# Side-chain substitutions in a minibinder against antitoxin VapB45

The target is antitoxin VapB45 from Microcystis.

Target sequence: MESRIHIHPDICNGRPVIAGTRIPVQTVMEFLGAGDSIEEVLEEYPSLNREDIYACMQFAARLMANHYEVRKIA

Starting minibinder: SRLLNLAAQLSPDMSFDEIKAISNKIIEEVKATPKVSPEEAKRFETIAEAMLNNIDLLDSEKEKKELKKILVDMIKKYVPSIQ

Backbone model:
Amino acid sequence: MESRIHIHPDICNGRPVIAGTRIPVQTVMEFLGAGDSIEEVLEEYPSLNREDIYACMQFAARLMANHYEVRKIA
Amino acid sequence: SRLLNLAAQLSPDMSFDEIKAISNKIIEEVKATPKVSPEEAKRFETIAEAMLNNIDLLDSEKEKKELKKILVDMIKKYVPSIQ
């Protein structure tokens, strides 16, 4: 299954991006968290679709859910 | 603890208004938790608010239900980890 979120060391220093773009998940989440709507994000980034925005929210929430376990390793 | 009690109240089957009210209280308690750095608290807040601001605006009841479950799951896993 193809993932909508891509992580590669040569893209945005390994930060998660939306597949096929250089748009970081963090950028999308910051827009949404500041009160912008999904429609406003899509206007700013026309190459994205609603499924990409949905994938950003899923990815960020799942990463946050496991954040403490990662920090314990370090 | 107050955080554990708030998180225990959440269910993905609740109305969105109930989830939002409880989640907003949890955000404030996370920000007030000394163990959590300001950067981590802001990251949690950003993700939670992004979801809370947008779930009810989705076109599909299936998508609304799925994101409600993801939000609740995130909170129920994160809150115990910072106790």

All structures and binding changes here come from a model's assessment of each variant's interface, so they are computed rather than measured.

## Round 1: N53D

N53D in the binder sharply reduces predicted binding, and the starting design remains the baseline. N53, on the binder's helix 3, lies just within reach of target L32, G33 and G35, where a target helix gives way to a loop. The variant has no reliable bound structure to inspect. One possibility is that aspartate, which is charged and cannot donate a hydrogen bond, sits poorly beside the backbone carbonyls there.

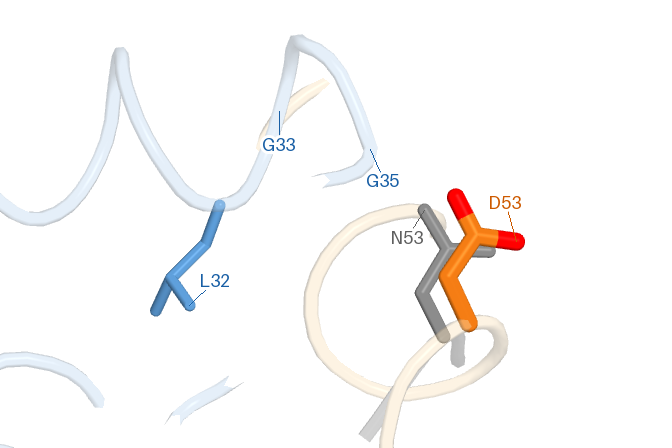
N53D near target L32, G33 and G35, with the old side chain in gray, the new one in orange and target residues in blue. Each close-up shows one of several predicted models, with close polar atoms joined by dashes; a bond that most other predictions lack is treated as absent in the text.

## Round 2: E63F

With E63F, predicted binding falls far below the baseline, so the substitution is dropped. E63, on the binder's helix 4, rests against target Y54. Phenylalanine could in principle stack with that tyrosine, but the model cannot place this variant with confidence. The site may need glutamate's flexibility or its polar tip.

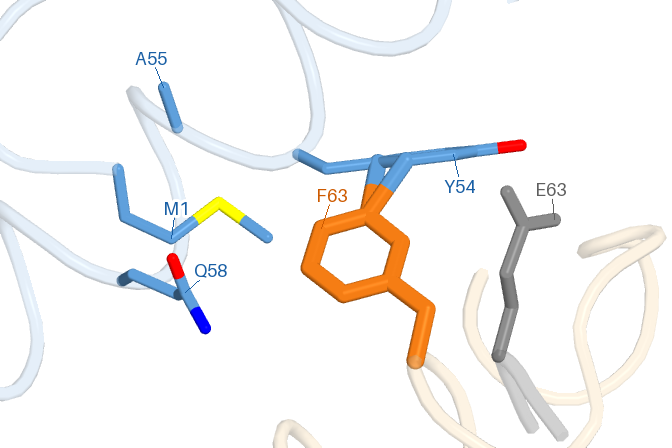
E63F shown with target M1, Y54, A55 and Q58.

## Round 3: I47H

Predicted binding is greatly reduced by I47H, and isoleucine stays. From helix 3, binder I47 reaches into a hydrophobic patch formed by target M29, A60, A61 and M64. No dependable complex emerges with histidine, whose flat, polar ring is probably a poor match for these methionines and alanines.

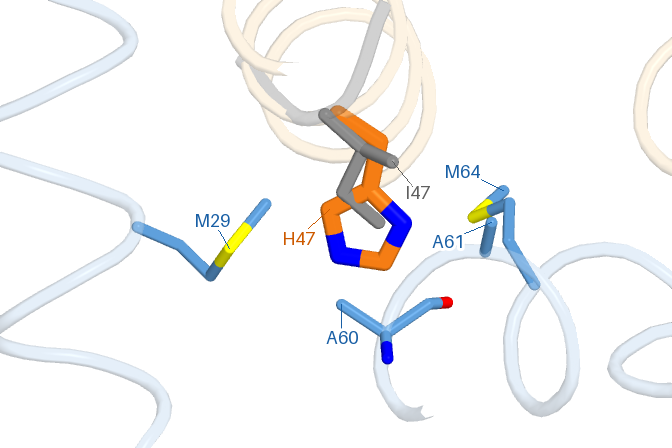
I47H laid onto the baseline's pose, among target M29, A60, A61 and M64.

## Round 4: M74V

M74V causes a large drop in predicted binding and is set aside. Binder M74 extends from helix 4 to target A61, M64 and A65, sharing part of the surface that binder I47 covers. Valine is shorter, branches near the backbone and is less favorable in a helix. Lost reach is a plausible cause, although the variant's docking is too uncertain to confirm it.

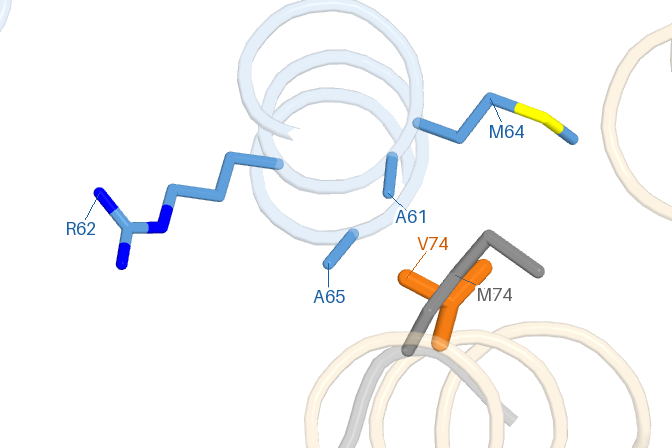
M74V beside target A61, R62, M64 and A65.

## Round 5: A50W

After A50W, predicted binding is much reduced, so the baseline holds. Binder A50, on helix 3, sets its methyl group against target L32. Contact through such a short side chain suggests that the chains run close together here, leaving little room for an indole ring. The model finds no convincing arrangement for the tryptophan variant.

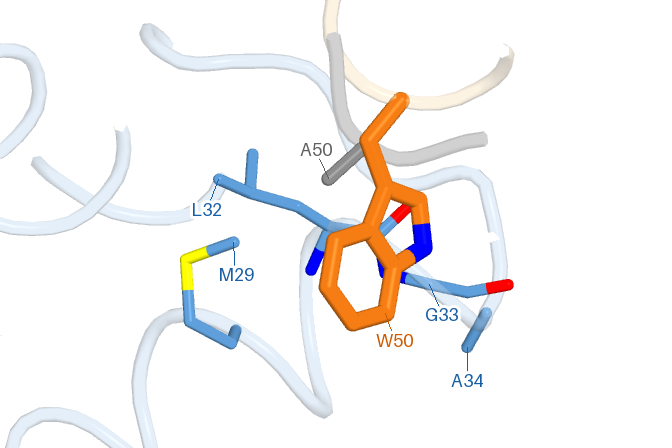
A50W facing target M29, L32, G33 and A34.

## Round 6: N53K

N53K reduces predicted binding and is not kept. Where the binder's asparagine only grazes target L32, G33 and G35, lysine lies against G35 and hydrogen-bonds to its backbone. Elsewhere, binder M51 loses contact with target M57.

The penalty is milder than with aspartate, which fits a site that prefers a hydrogen-bond donor. Accommodating a long, charged donor may still disturb the packing nearby.

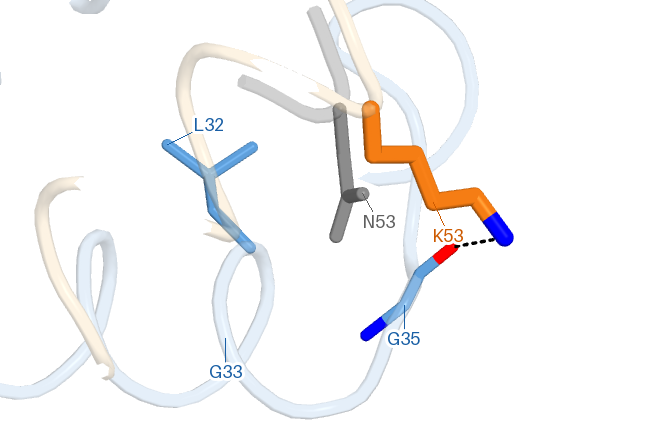
N53K alongside target L32, G33 and G35.

## Round 7: I47W

I47W lowers predicted binding steeply, leaving the baseline as it is. Tryptophan offers plenty of nonpolar surface for target M29, A60, A61 and M64, the isoleucine's partners, yet the variant cannot be reliably docked. Hydrophobicity alone appears insufficient, and the large, rigid ring probably does not fit.

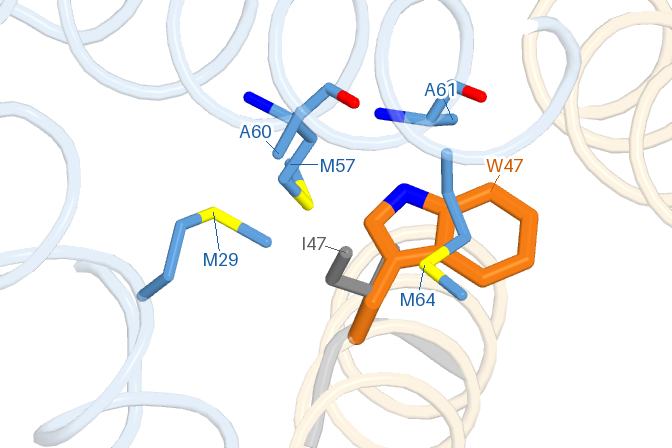
I47W overlaid on the baseline's pose, with target M29, M57, A60, A61 and M64.

## Round 8: N54H

Predicted binding is reduced with N54H, which is discarded. Binder N54, on helix 3, touches target I38 and hydrogen-bonds to its backbone. Histidine still touches I38, adds contact with target L32 and bonds to the backbone of target D36 instead.

These contacts do not explain the loss by themselves. A bulky polar ring may simply be awkward between leucine and isoleucine side chains.

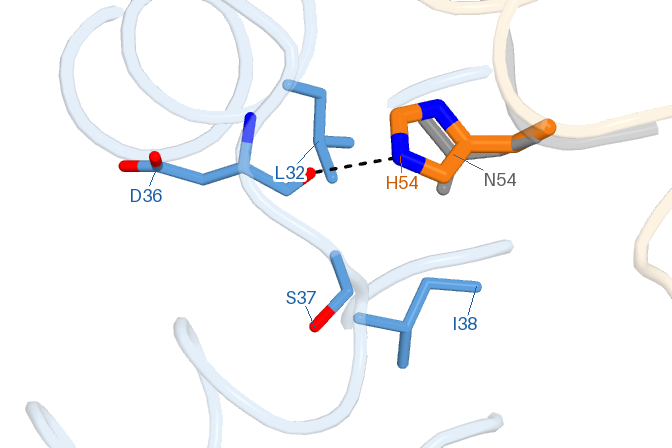
N54H with target L32, D36, S37 and I38.

## Round 9: I70Y

I70Y leaves predicted binding essentially unchanged, and the baseline keeps isoleucine. Either side chain at this helix 4 position leans on target Q58. Around target Y54, binder E63 gains a hydrogen bond while binder L67 loses its contact, changes that may offset each other. Position 70 seems to have room for a larger residue without benefiting from it.

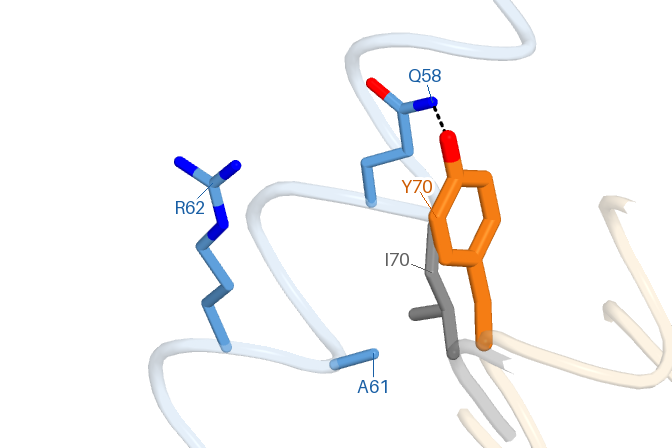
I70Y next to target Q58, A61 and R62.

## Round 10: I47S

A large reduction in predicted binding follows I47S, so it is rejected. Serine is small and polar, and would presumably leave a gap where isoleucine meets target M29, A60, A61 and M64, though the modelled complex is again unreliable. Together, histidine, tryptophan and serine suggest that binder position 47 needs both aliphatic character and moderate size.

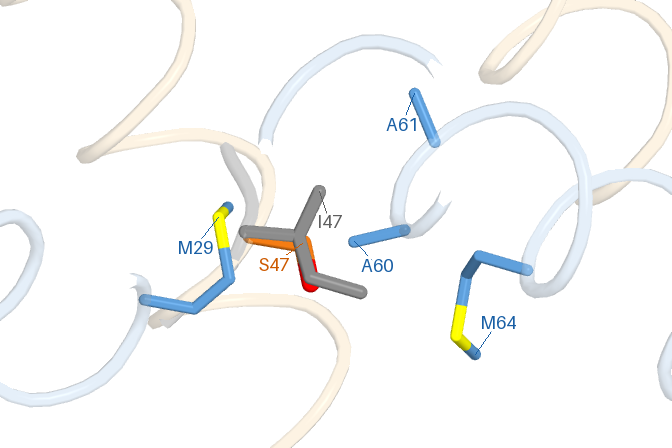
I47S superimposed on the baseline's pose, near target M29, A60, A61 and M64.

## Round 11: F44Y/E49N

F44Y/E49N improves predicted binding, and the pair becomes the new baseline. Both positions are on the binder's helix 3. Y44 keeps the contact that phenylalanine makes with target M64, while N49 settles against target G33, which glutamate hardly reaches. Farther away, binder S81 gains a hydrogen bond to target H67.

Tyrosine preserves the aromatic ring, and a shorter, neutral amide may sit more comfortably by the end of the target helix. Since the substitutions arrive together, neither can be credited alone.

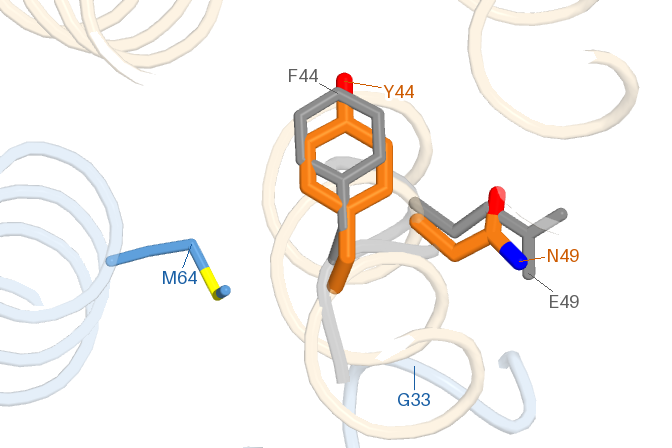
F44Y/E49N shown with target G33 and M64.

## Round 12: N54V

With N54V, predicted binding is improved, and valine joins Y44 and N49 in the baseline. In the F44Y/E49N design, binder N54 touches target I38 but lacks the backbone hydrogen bond seen earlier. Valine contacts target L32, I38 and M57. Binder E40 and L57 also pick up target H67 and S37, respectively, while binder I47 loses target A61 and binder S81 loses its bond to target H67.

The target side chains around position 54 are nonpolar, so a compact hydrophobic residue likely suits them better than asparagine or histidine does.

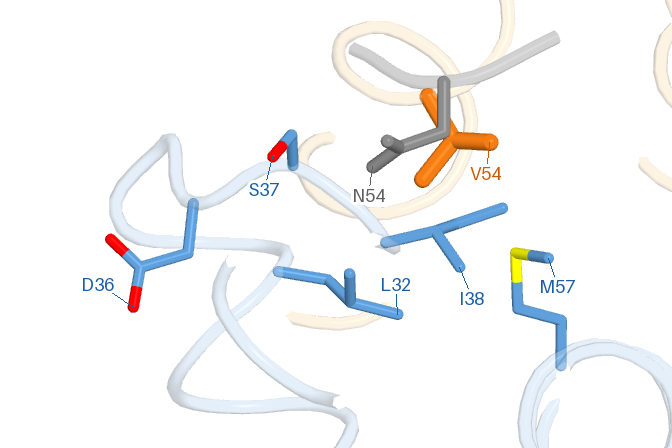
N54V among target L32, D36, S37, I38 and M57.

## Round 13: N53R

N53R strongly reduces predicted binding and is not carried forward. In the current baseline, binder N53 hydrogen-bonds to the backbone of target L32 and G33 and lies against G35. The arginine variant yields no trustworthy complex.

Aspartate, lysine and arginine all fall short here, so neither charge helps. The likely requirement is a short, neutral donor that can cap the exposed carbonyls at the end of the target helix.

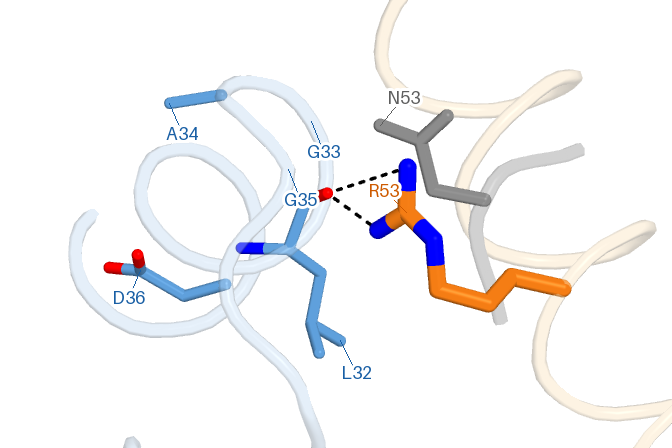
N53R beside target L32, G33, A34, G35 and D36.

## Round 14: K77M/Y78A

Predicted binding drops far below the baseline with K77M/Y78A, and both helix 4 residues revert. Binder M77 contacts target A65, as lysine does. Binder A78 touches target Y68 but gives up the tyrosine's contact with target M64. Elsewhere, binder T46 loses target M29, binder N53 trades a backbone hydrogen bond with target G33 for one with D36, and binder S81 bonds to the backbone of target Y68.

Taking a large ring off target M64 is a plausible cause, but the effects of the two substitutions cannot be separated.

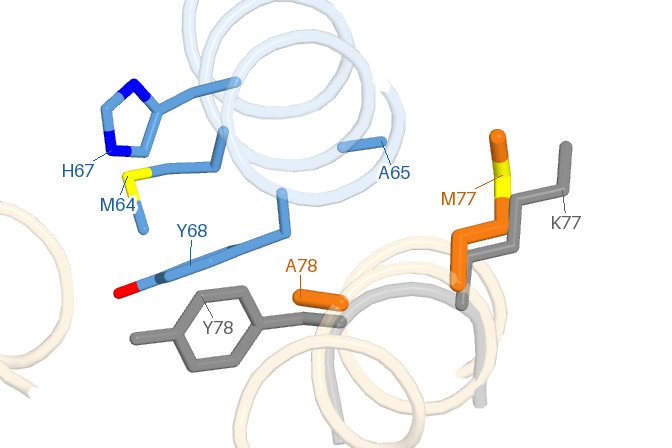
K77M/Y78A with target M64, A65, H67 and Y68.

## Round 15: R43I/L58F

R43I/L58F reduces predicted binding by a wide margin, so neither is retained. Binder R43, on helix 3, lies along target M64, which isoleucine only brushes. In a binder loop, L58 has marginal contact with target I38, R50 and Y54, whereas F58 presses on I38.

Binder E63 loses its salt bridge to target R50, and binder L67 loses target M57. Binder N49 and M51 gain contact with target G33 and M57, respectively, and binder N53 again swaps its bond to target G33 for one to D36. The scattered changes suggest a shift in how the binder sits, which either substitution could cause.

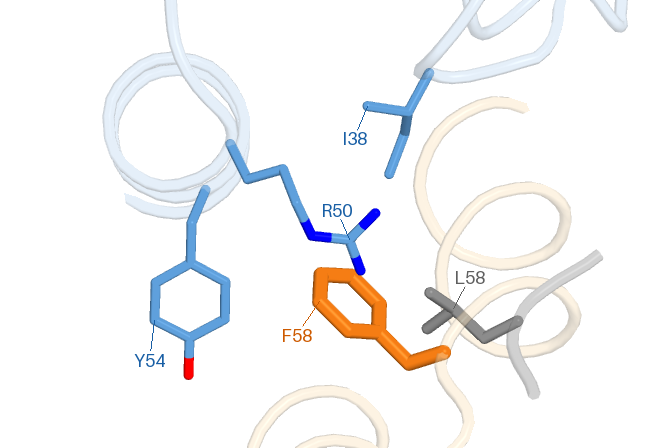
L58F near target I38, R50 and Y54.

## Round 16: M51F

M51F improves predicted binding and is taken into the baseline. Before the substitution, binder M51 on helix 3 makes only glancing contact with target A61. Phenylalanine sits against both M57 and A61 of the target. Binder N49 also regains target G33, while binder E40 loses target H67. The broad ring probably fills the space above the target's small alanine better than a flexible methionine does.

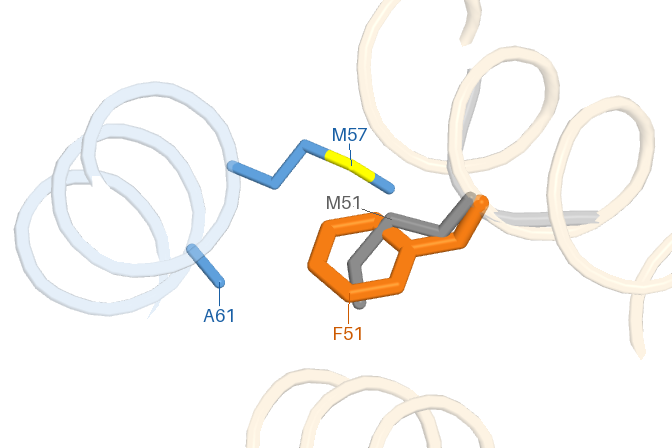
M51F facing target M57 and A61.

## What the predictions favor against VapB45

The best design carries F44Y/E49N/M51F/N54V. Its predicted binding is greatly improved over the start, and its interface is modelled with confidence.

Final sequence: SRLLNLAAQLSPDMSFDEIKAISNKIIEEVKATPKVSPEEAKRYETIANAFLNVIDLLDSEKEKKELKKILVDMIKKYVPSIQ

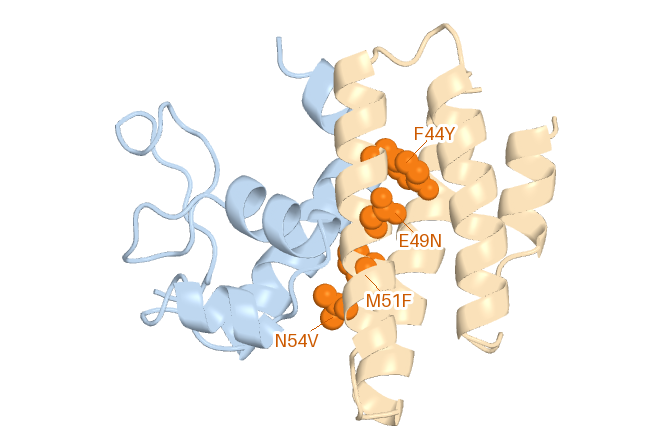
The whole final complex, with the target in pale blue, the binder in pale orange and the side chains that differ from the start as orange spheres.

The predictions favor closely fitted nonpolar side chains on binder helices 3 and 4. A medium aliphatic residue, I47, meets target M29, A60 and M64, and a small one, A50, meets target L32. Aromatic F51 covers target M57 and A61, compact V54 fits among target L32, I38 and M57, and long M74 reaches target A61 and M64. Binder R43, Y44 and Y78 also surround target M64, although these positions are varied only in paired substitutions.

Among the binder's polar residues, the predictions favor N53, bonded to the backbone of target L32 and G33, and E63, which forms a salt bridge with target R50 and a hydrogen bond with target Y54. Binder position 70 is more permissive, accepting isoleucine or tyrosine.

On the binder, the predictions argue against charge at 53, rings or serine at 47, tryptophan at 50, histidine at 54, phenylalanine at 63 and valine at 74. They also disfavor both pairs that shorten a side chain resting on target M64.